# Mutating a minibinder against a Streptomyces recombinase-family protein

Target sequence: MNSRTEAPHIAYGYLRVLSEAAERAAYAQERDMKCFAEGHGLQLVAVYHEFVCGALDAFDELIESLRYTGARQVLVPSLRHFGESGPLRHALLDRLEFGVEARVHALDELVVGRDAATPLVIGA

Starting binder sequence: SKELLEYLKKVFGSRGVGIYRKVSKQADNEDLENLLEELKKNPEKYTPYKVAQKIEKIIKEREQ

Predicted complex (target, then binder):
């Protein structure tokens, strides 16, 4: 029984915007996410923004969206958008990877040649 | 409150929807109406981040 349609080509973005400088950077980062999605056959449906330090409201909405739509792709500029500390970052990544079976693409870590989590999935 | 959602969505796009969700859970209707009036009065003064900071300040003051 499949009460929820899987949508592996649908992607969501996630950004933490905790300063005016981060807000200015977010415009280019969202453009980069869109370009990445288009170049890899993904449809970037929405980008969730966390505006308050320590808040996870937008992250929880991301999780709900992934669960509801069946989307499996998440884009971020870097993994630090899930937290500065290793334990928090791991906890949020675990919720994405094991909680809703999402794959995370960290765009700036791909540039530095590090295979951060998973290879890119195109058209899956 | 629907007026505020439509305004934020029009001006800020998806970032505005996110702001509305946060403020509608935490602020009462009077605060939402006052926010809408302020945004319309001074549209060039605000960005999504600045609106979020304004609402967070109002919420913290209410908790005191």
């Amino acid at each position: 029984m499949n009460s929820r349609t899987e949508a592996p080509h649908i992607a969501y973005g996630y950004l933490r915007v905790l300063s005016e400088a981060a807000e200015r950077a977010a415009y280019a980062q969202e453009r980069d996410m869109k370009c990445f999605a288009e170049g890899h056959g993904l449809q970037l449906v929405a980008v969730y923004h966390e505006f308050v330090c320590g808040a996870l409201d937008a992250f929880d909405e991301l999780i709900e969206s992934l669960r509801y739509t069946g989307a499996r792709q998440v884009l971020v500029p870097s993994l630090r958008h899930f937290g500065e500390s290793g334990p928090l970052r791991h906890a949020l990544l675990d919720r994405l990877e094991f909680g809703v079976e999402a794959r995370v693409h960290a765009l700036d870590e791909l540039v530095v040649g590090r295979d951060a989590a998973t290879p890119l999935v195109i058209g899956a | 409150s629907k007026e505020l959602l439509e305004y934020l969505k029009k001006v800020f796009g998806s970032r505005g929807v996110g702001i509305y969700r946060k403020v509608s859970k935490q602020a009462d209707n009077e605060d939402l109406e006052n926010l809408l009036e302020e945004l319309k009065k001074n549209p060039e003064k605000y960005t999504p981040y600045k609106v979020a900071q304004k609402i967070e300040k109002i919420i913290k003051e209410r908790e005191q």

The target is a Streptomyces protein containing a resolvase/invertase-type recombinase catalytic domain, and the binder has 64 residues. The site on the target spans helices (Glu20, Glu23, Tyr27, Glu30, Asp57, Ala58, Glu61), a strand (Val47, Tyr48, His49) and loops (Val17, Leu18, Ser19, Phe51, Val52, Ala55).

All structures and binding outcomes here are computed predictions, and none comes from an experiment. Mutations are always in the binder, and each design is compared with the best so far, called the working design.

## Tyr49His and Glu56Asp

Q: What do Tyr49His and Glu56Asp, both in helix 4, do to the starting design?

A: The pair is computed to be neutral and is not kept. Neither version has a reliable placement on the target, so contacts cannot be compared.

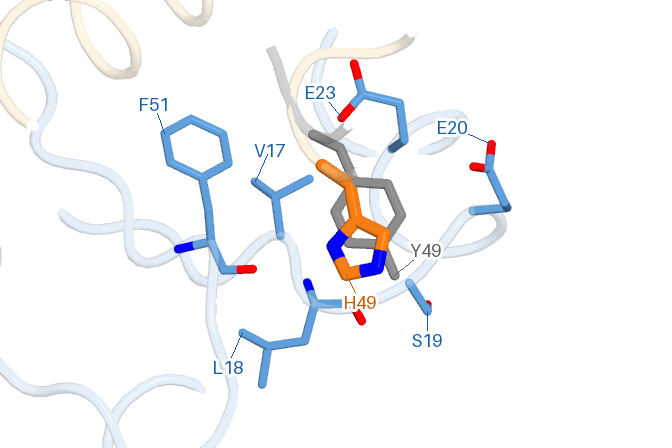
Tyr49His, with the old side chain gray, the new one orange, and target residues including Leu18, Glu23 and Phe51 blue. Dashes in these pictures mark polar contacts in a single prediction; the description keeps to bonds found in a majority of the models.

## Pro48His and Glu56Val

Q: How does helix 4 respond to Pro48His with Glu56Val?

A: This design is computed to be unfavorable and is dropped. The binder's position remains uncertain, leaving no structural explanation.

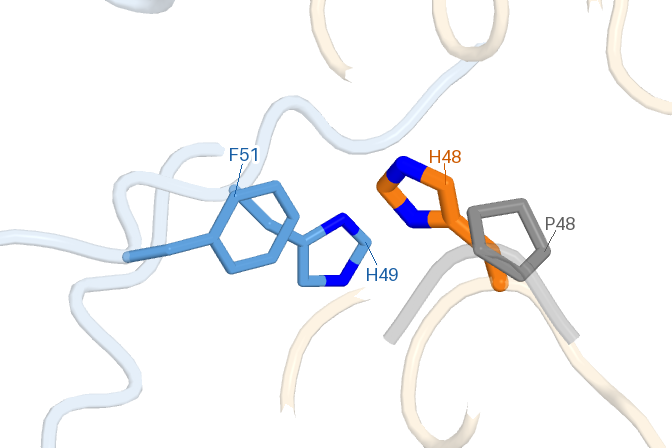
Pro48His near target His49 and Phe51, with the old binder overlaid on the new pose.

## Thr47His

Q: What about Thr47His, in the loop before helix 4?

A: It too is computed to be unfavorable, with no dependable contacts to say why. The starting sequence remains the working design.

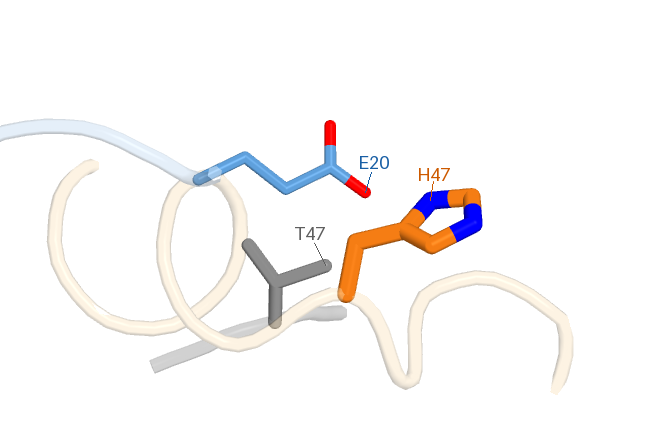
Thr47His near target Glu20, with the old binder overlaid on the new pose.

## Asn34Ser and Ala52His

Q: What follows from Asn34Ser in helix 3 and Ala52His in helix 4?

A: Together they are computed to be unfavorable, and neither is kept. Without a settled binding mode, the cause is unknown.

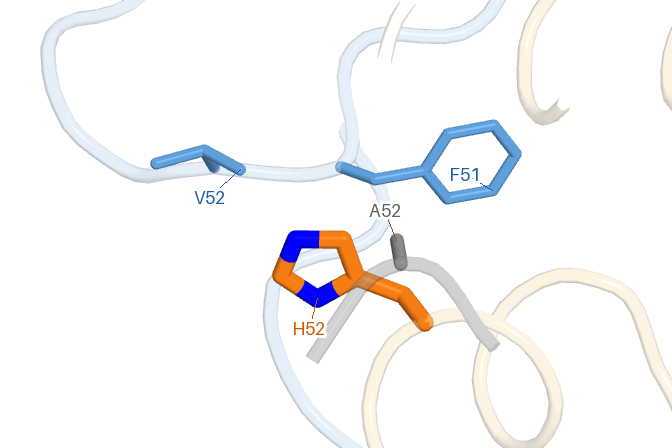
Ala52His with target Phe51 and Val52.

## Gly18Gln and Lys22His

Q: How do Gly18Gln and Lys22His, in helix 2, fare?

A: They are computed to be favorable, giving a new working design with a well-defined placement. Gln18 hydrogen-bonds to the backbone of target Val47 and His49, bonds to that histidine's side chain, and rests against target Tyr48. His22 touches target Val52 and hydrogen-bonds to target Asp57. Glutamine's amide both donates and accepts hydrogen bonds, which plausibly suits an exposed strand, though either mutation could supply the gain.

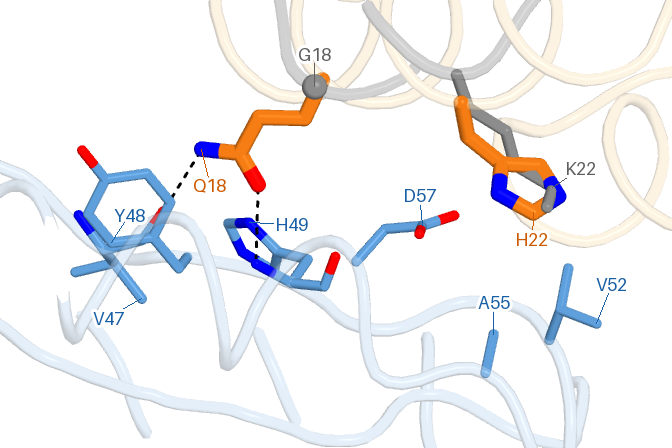
Gly18Gln and Lys22His with target Val47, Tyr48, His49, Val52 and Asp57.

## Arg21Asp

Q: What happens when Arg21Asp reverses a charge in helix 2?

A: The reversal is computed to be strongly unfavorable, so Arg21 stays. The arginine forms a salt bridge with target Glu61, whereas the mutant has no reliable placement. Aspartate probably turns that attraction into repulsion.

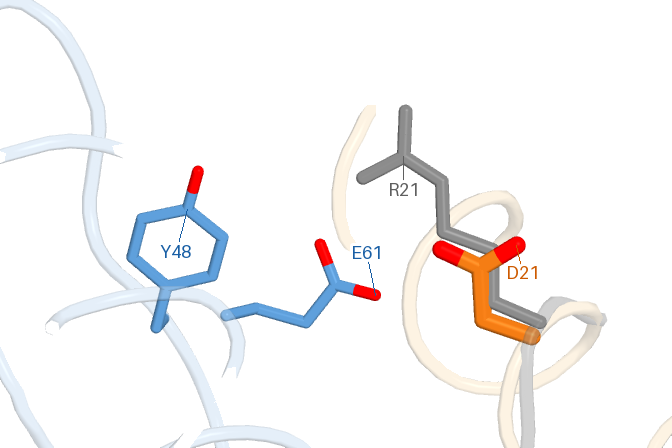
Arg21Asp with target Tyr48 and Glu61.

## Val23Arg

Q: What does Val23Arg do in the same helix?

A: Computed to be strongly favorable, it joins the working design. Valine makes no consistent contact, but arginine lies against target Val52 and forms a salt bridge with target Asp57, so reach and charge likely both help.

Binder His22 shifts too, trading its contact with target Val52 and hydrogen bond to Asp57 for packing against target Asp57 and Ala58 and a hydrogen bond to Glu61. Binder Arg15 loses a hydrogen bond to target His49.

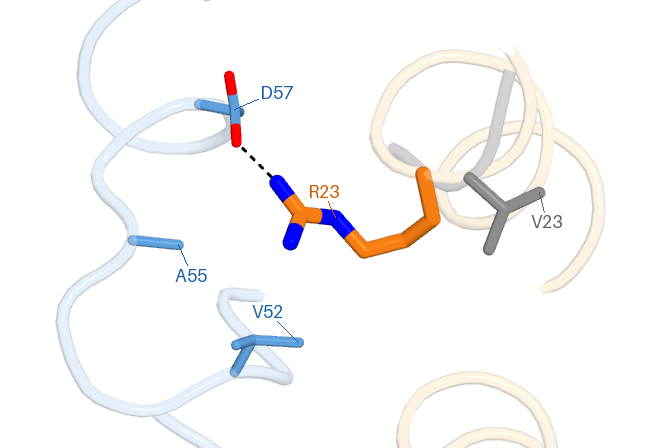
Val23Arg with target Val52, Ala55 and Asp57.

## Gln18Ala and Ala52Phe

Q: What comes of pairing Gln18Ala with Ala52Phe?

A: The result is computed to be strongly unfavorable and is discarded. The binder's placement becomes uncertain. Alanine cannot make Gln18's hydrogen bonds to the target strand, and phenylalanine may crowd the spot where binder Ala52 meets target Phe51. Either could be responsible.

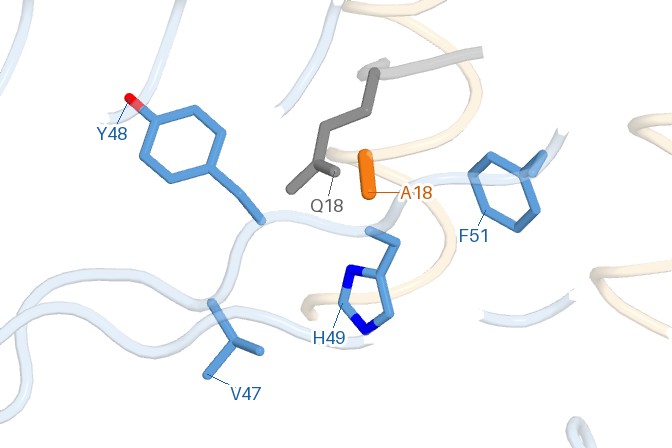
Gln18Ala with target Val47, Tyr48, His49 and Phe51.

## Ile19Phe

Q: How does Ile19Phe, a larger hydrophobic residue in helix 2, perform?

A: It is computed to be highly unfavorable, and Ile19 stays. Isoleucine contacts target Phe51, and the new ring reaches target Val52 as well. However, binder Arg15 leaves target Phe51, and binder Gln18 loses its bonds to the strand backbone while gaining contact with target Glu61. The extra bulk seems to displace its neighbors.

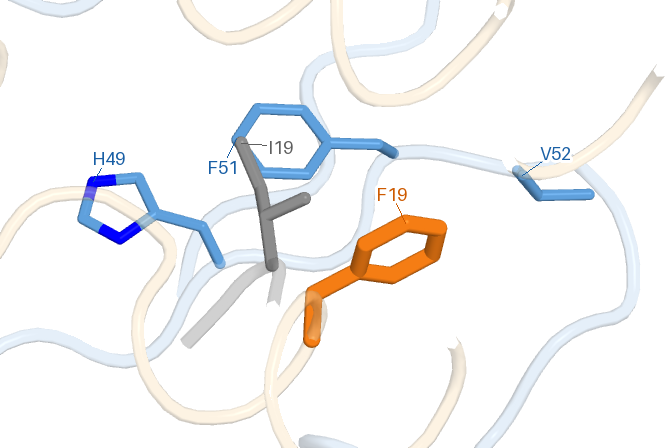
Ile19Phe with target His49, Phe51 and Val52.

## Arg21Glu and Gln53Lys

Q: What is the effect of Arg21Glu with Gln53Lys?

A: The combination is computed to be strongly unfavorable and is set aside. Glu21 puts a negative charge beside target Glu61, replacing a salt bridge. In helix 4, Lys53 loses glutamine's hydrogen bond to the backbone of target Phe51 and finds no lasting partner. Both losses may contribute.

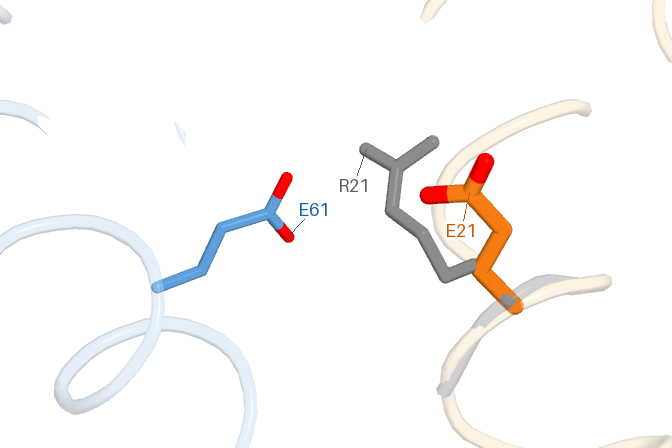
Arg21Glu with target Glu61.

## Gln26Lys and Gln53Asn

Q: What is the effect of Gln26Lys with Gln53Asn?

A: These mutations are computed to be favorable, and both enter the working design. In helix 2, Lys26 forms a salt bridge with target Asp57, where glutamine has no stable contact. The shorter Asn53 keeps the hydrogen bond to the backbone of target Phe51. The added charge pair is a plausible cause, but neither mutation is tested alone.

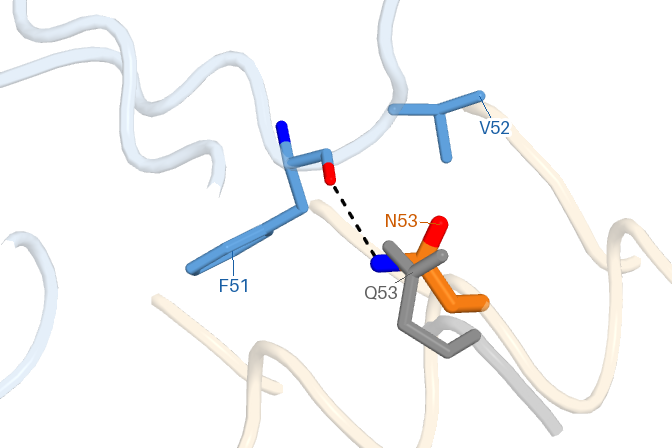
Gln53Asn with target Phe51 and Val52.

## Gln18Ser

Q: How does the smaller polar side chain of Gln18Ser compare?

A: Serine is computed to be strongly unfavorable and is not adopted. It only grazes target Glu61, apparently too short for glutamine's contacts with target Val47, Tyr48 and His49. Binder Arg15 regains its hydrogen bond to target His49, but binder Lys26 loses its salt bridge.

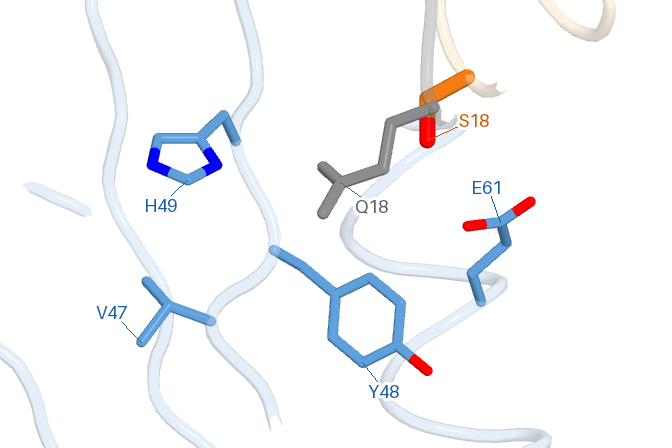
Gln18Ser with target Val47, Tyr48, His49 and Glu61.

## Arg15Tyr and Arg23Lys

Q: What happens with Arg15Tyr and Arg23Lys in helix 2?

A: This design is computed to be highly unfavorable, so both arginines stay. Tyr15 still lies against target His49 and Phe51, but replaces the salt bridge to target Glu30 with a hydrogen bond and packing. Lys23 keeps arginine's contacts. Elsewhere, binder Gln18 gains packing against target His49, and binder Thr47 loses packing against target Glu23. The lost charge at position 15 is a likely, though unisolated, cause.

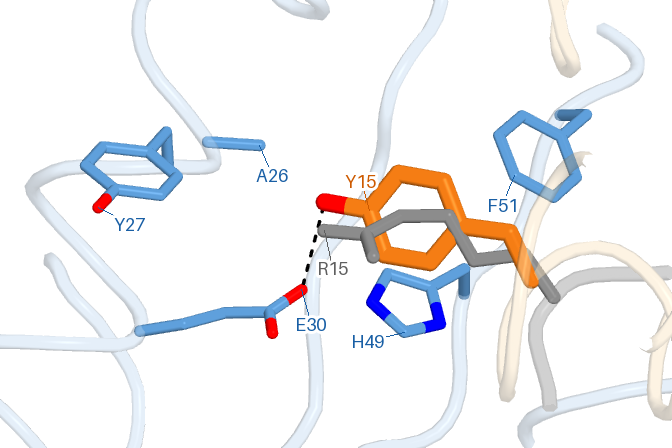
Arg15Tyr with target Tyr27, Glu30, His49 and Phe51.

## Tyr49Lys

Q: What does Tyr49Lys do in helix 4?

A: The swap is computed to be strongly unfavorable, and Tyr49 is retained. Lysine preserves several contacts, but loses tyrosine's packing against target Glu20 and Glu23 and its hydrogen bond to the backbone of target Leu18. Binder Asn53 also loses its bond to target Phe51. Despite the nearby acids, the ring and hydroxyl appear to matter more than positive charge.

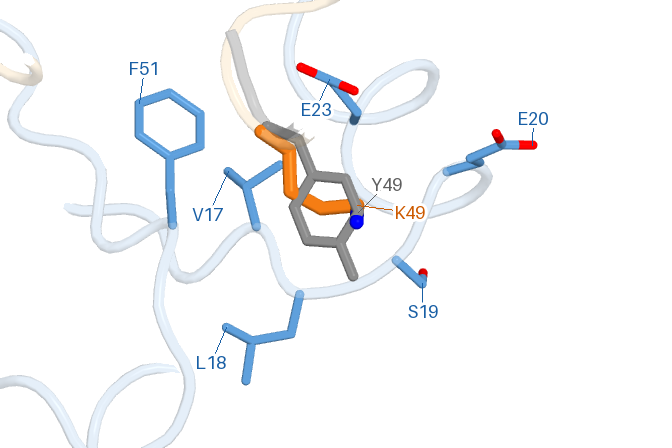
Tyr49Lys with target Val17, Leu18, Ser19, Glu20, Glu23 and Phe51.

## His22Lys and Asn53Gln

Q: How do His22Lys and Asn53Gln fare together?

A: They are computed to be highly unfavorable and are left out. Lys22 still sits against target Asp57 and Ala58, but merely contacts target Glu61, hydrogen-bonding to the backbone of target His49 instead. Binder Lys26 loses its salt bridge. Gln53 keeps the bond to target Phe51, which suggests, without proving, that position 22 is responsible.

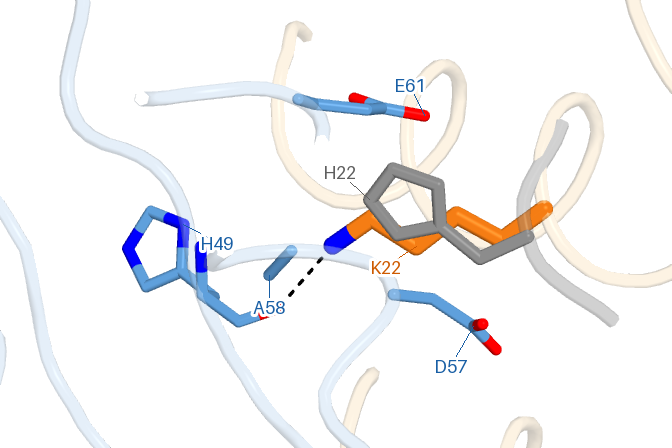
His22Lys with target His49, Asp57, Ala58 and Glu61.

## Arg15Asn and Gln18Thr

Q: What results from Arg15Asn with Gln18Thr?

A: The pair is computed to be strongly unfavorable, leaving the working design unchanged. No trustworthy placement remains. The shorter side chains probably cannot replace Arg15's salt bridge to target Glu30 or Gln18's bonds to the strand, though their effects are not separated.

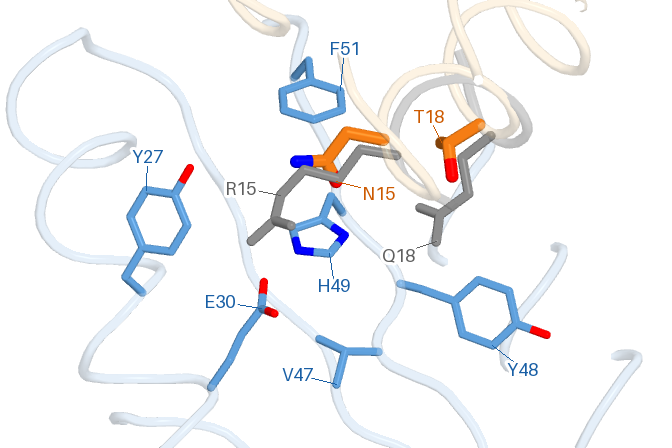
Arg15Asn and Gln18Thr with target Glu30, Val47, Tyr48, His49 and Phe51.

## The resulting design

Best sequence overall: SKELLEYLKKVFGSRGVQIYRHRSKKADNEDLENLLEELKKNPEKYTPYKVANKIEKIIKEREQ

It carries Gly18Gln, Lys22His, Val23Arg, Gln26Lys and Gln53Asn. It is computed to be far more favorable than the start, with a confidently predicted interface.

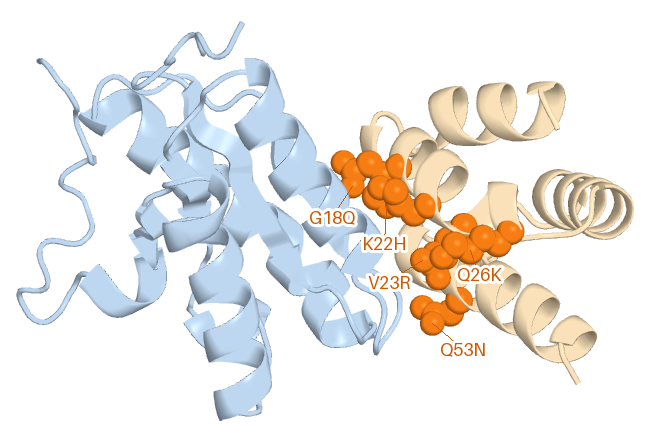
The final complex, with the target pale blue, the binder pale orange, and side chains that differ from the start as orange spheres.

## What this target wants from a binder

In binder helix 2, the predictions favor positive side chains facing the target's acids: Arg15 to target Glu30, Arg21 to target Glu61, and Arg23 and Lys26 to target Asp57. They also favor a long amide at position 18 to reach the target strand, a moderately sized hydrophobic residue at 19, and histidine at 22 to hydrogen-bond with target Glu61.

Around helix 4, they favor tyrosine at 49, spread across the target's Val17–Glu23 stretch, and an amide at 53 for the backbone of target Phe51. Compact binder residues Pro48 and Ala52 rest against that phenylalanine. Binder Thr47, Lys50 and Glu56 complete the modelled interface, meeting target Glu23, Glu20 and Val52 respectively.

The predictions argue against acids at binder position 21, short side chains at 18, aromatic bulk at 19 and, less certainly, bulk at 52 or loss of charge at 15. Positive charge is not favored everywhere: designs that introduce lysine at 49, or at 22 or 53 alongside another mutation, are all computed to be strongly unfavorable.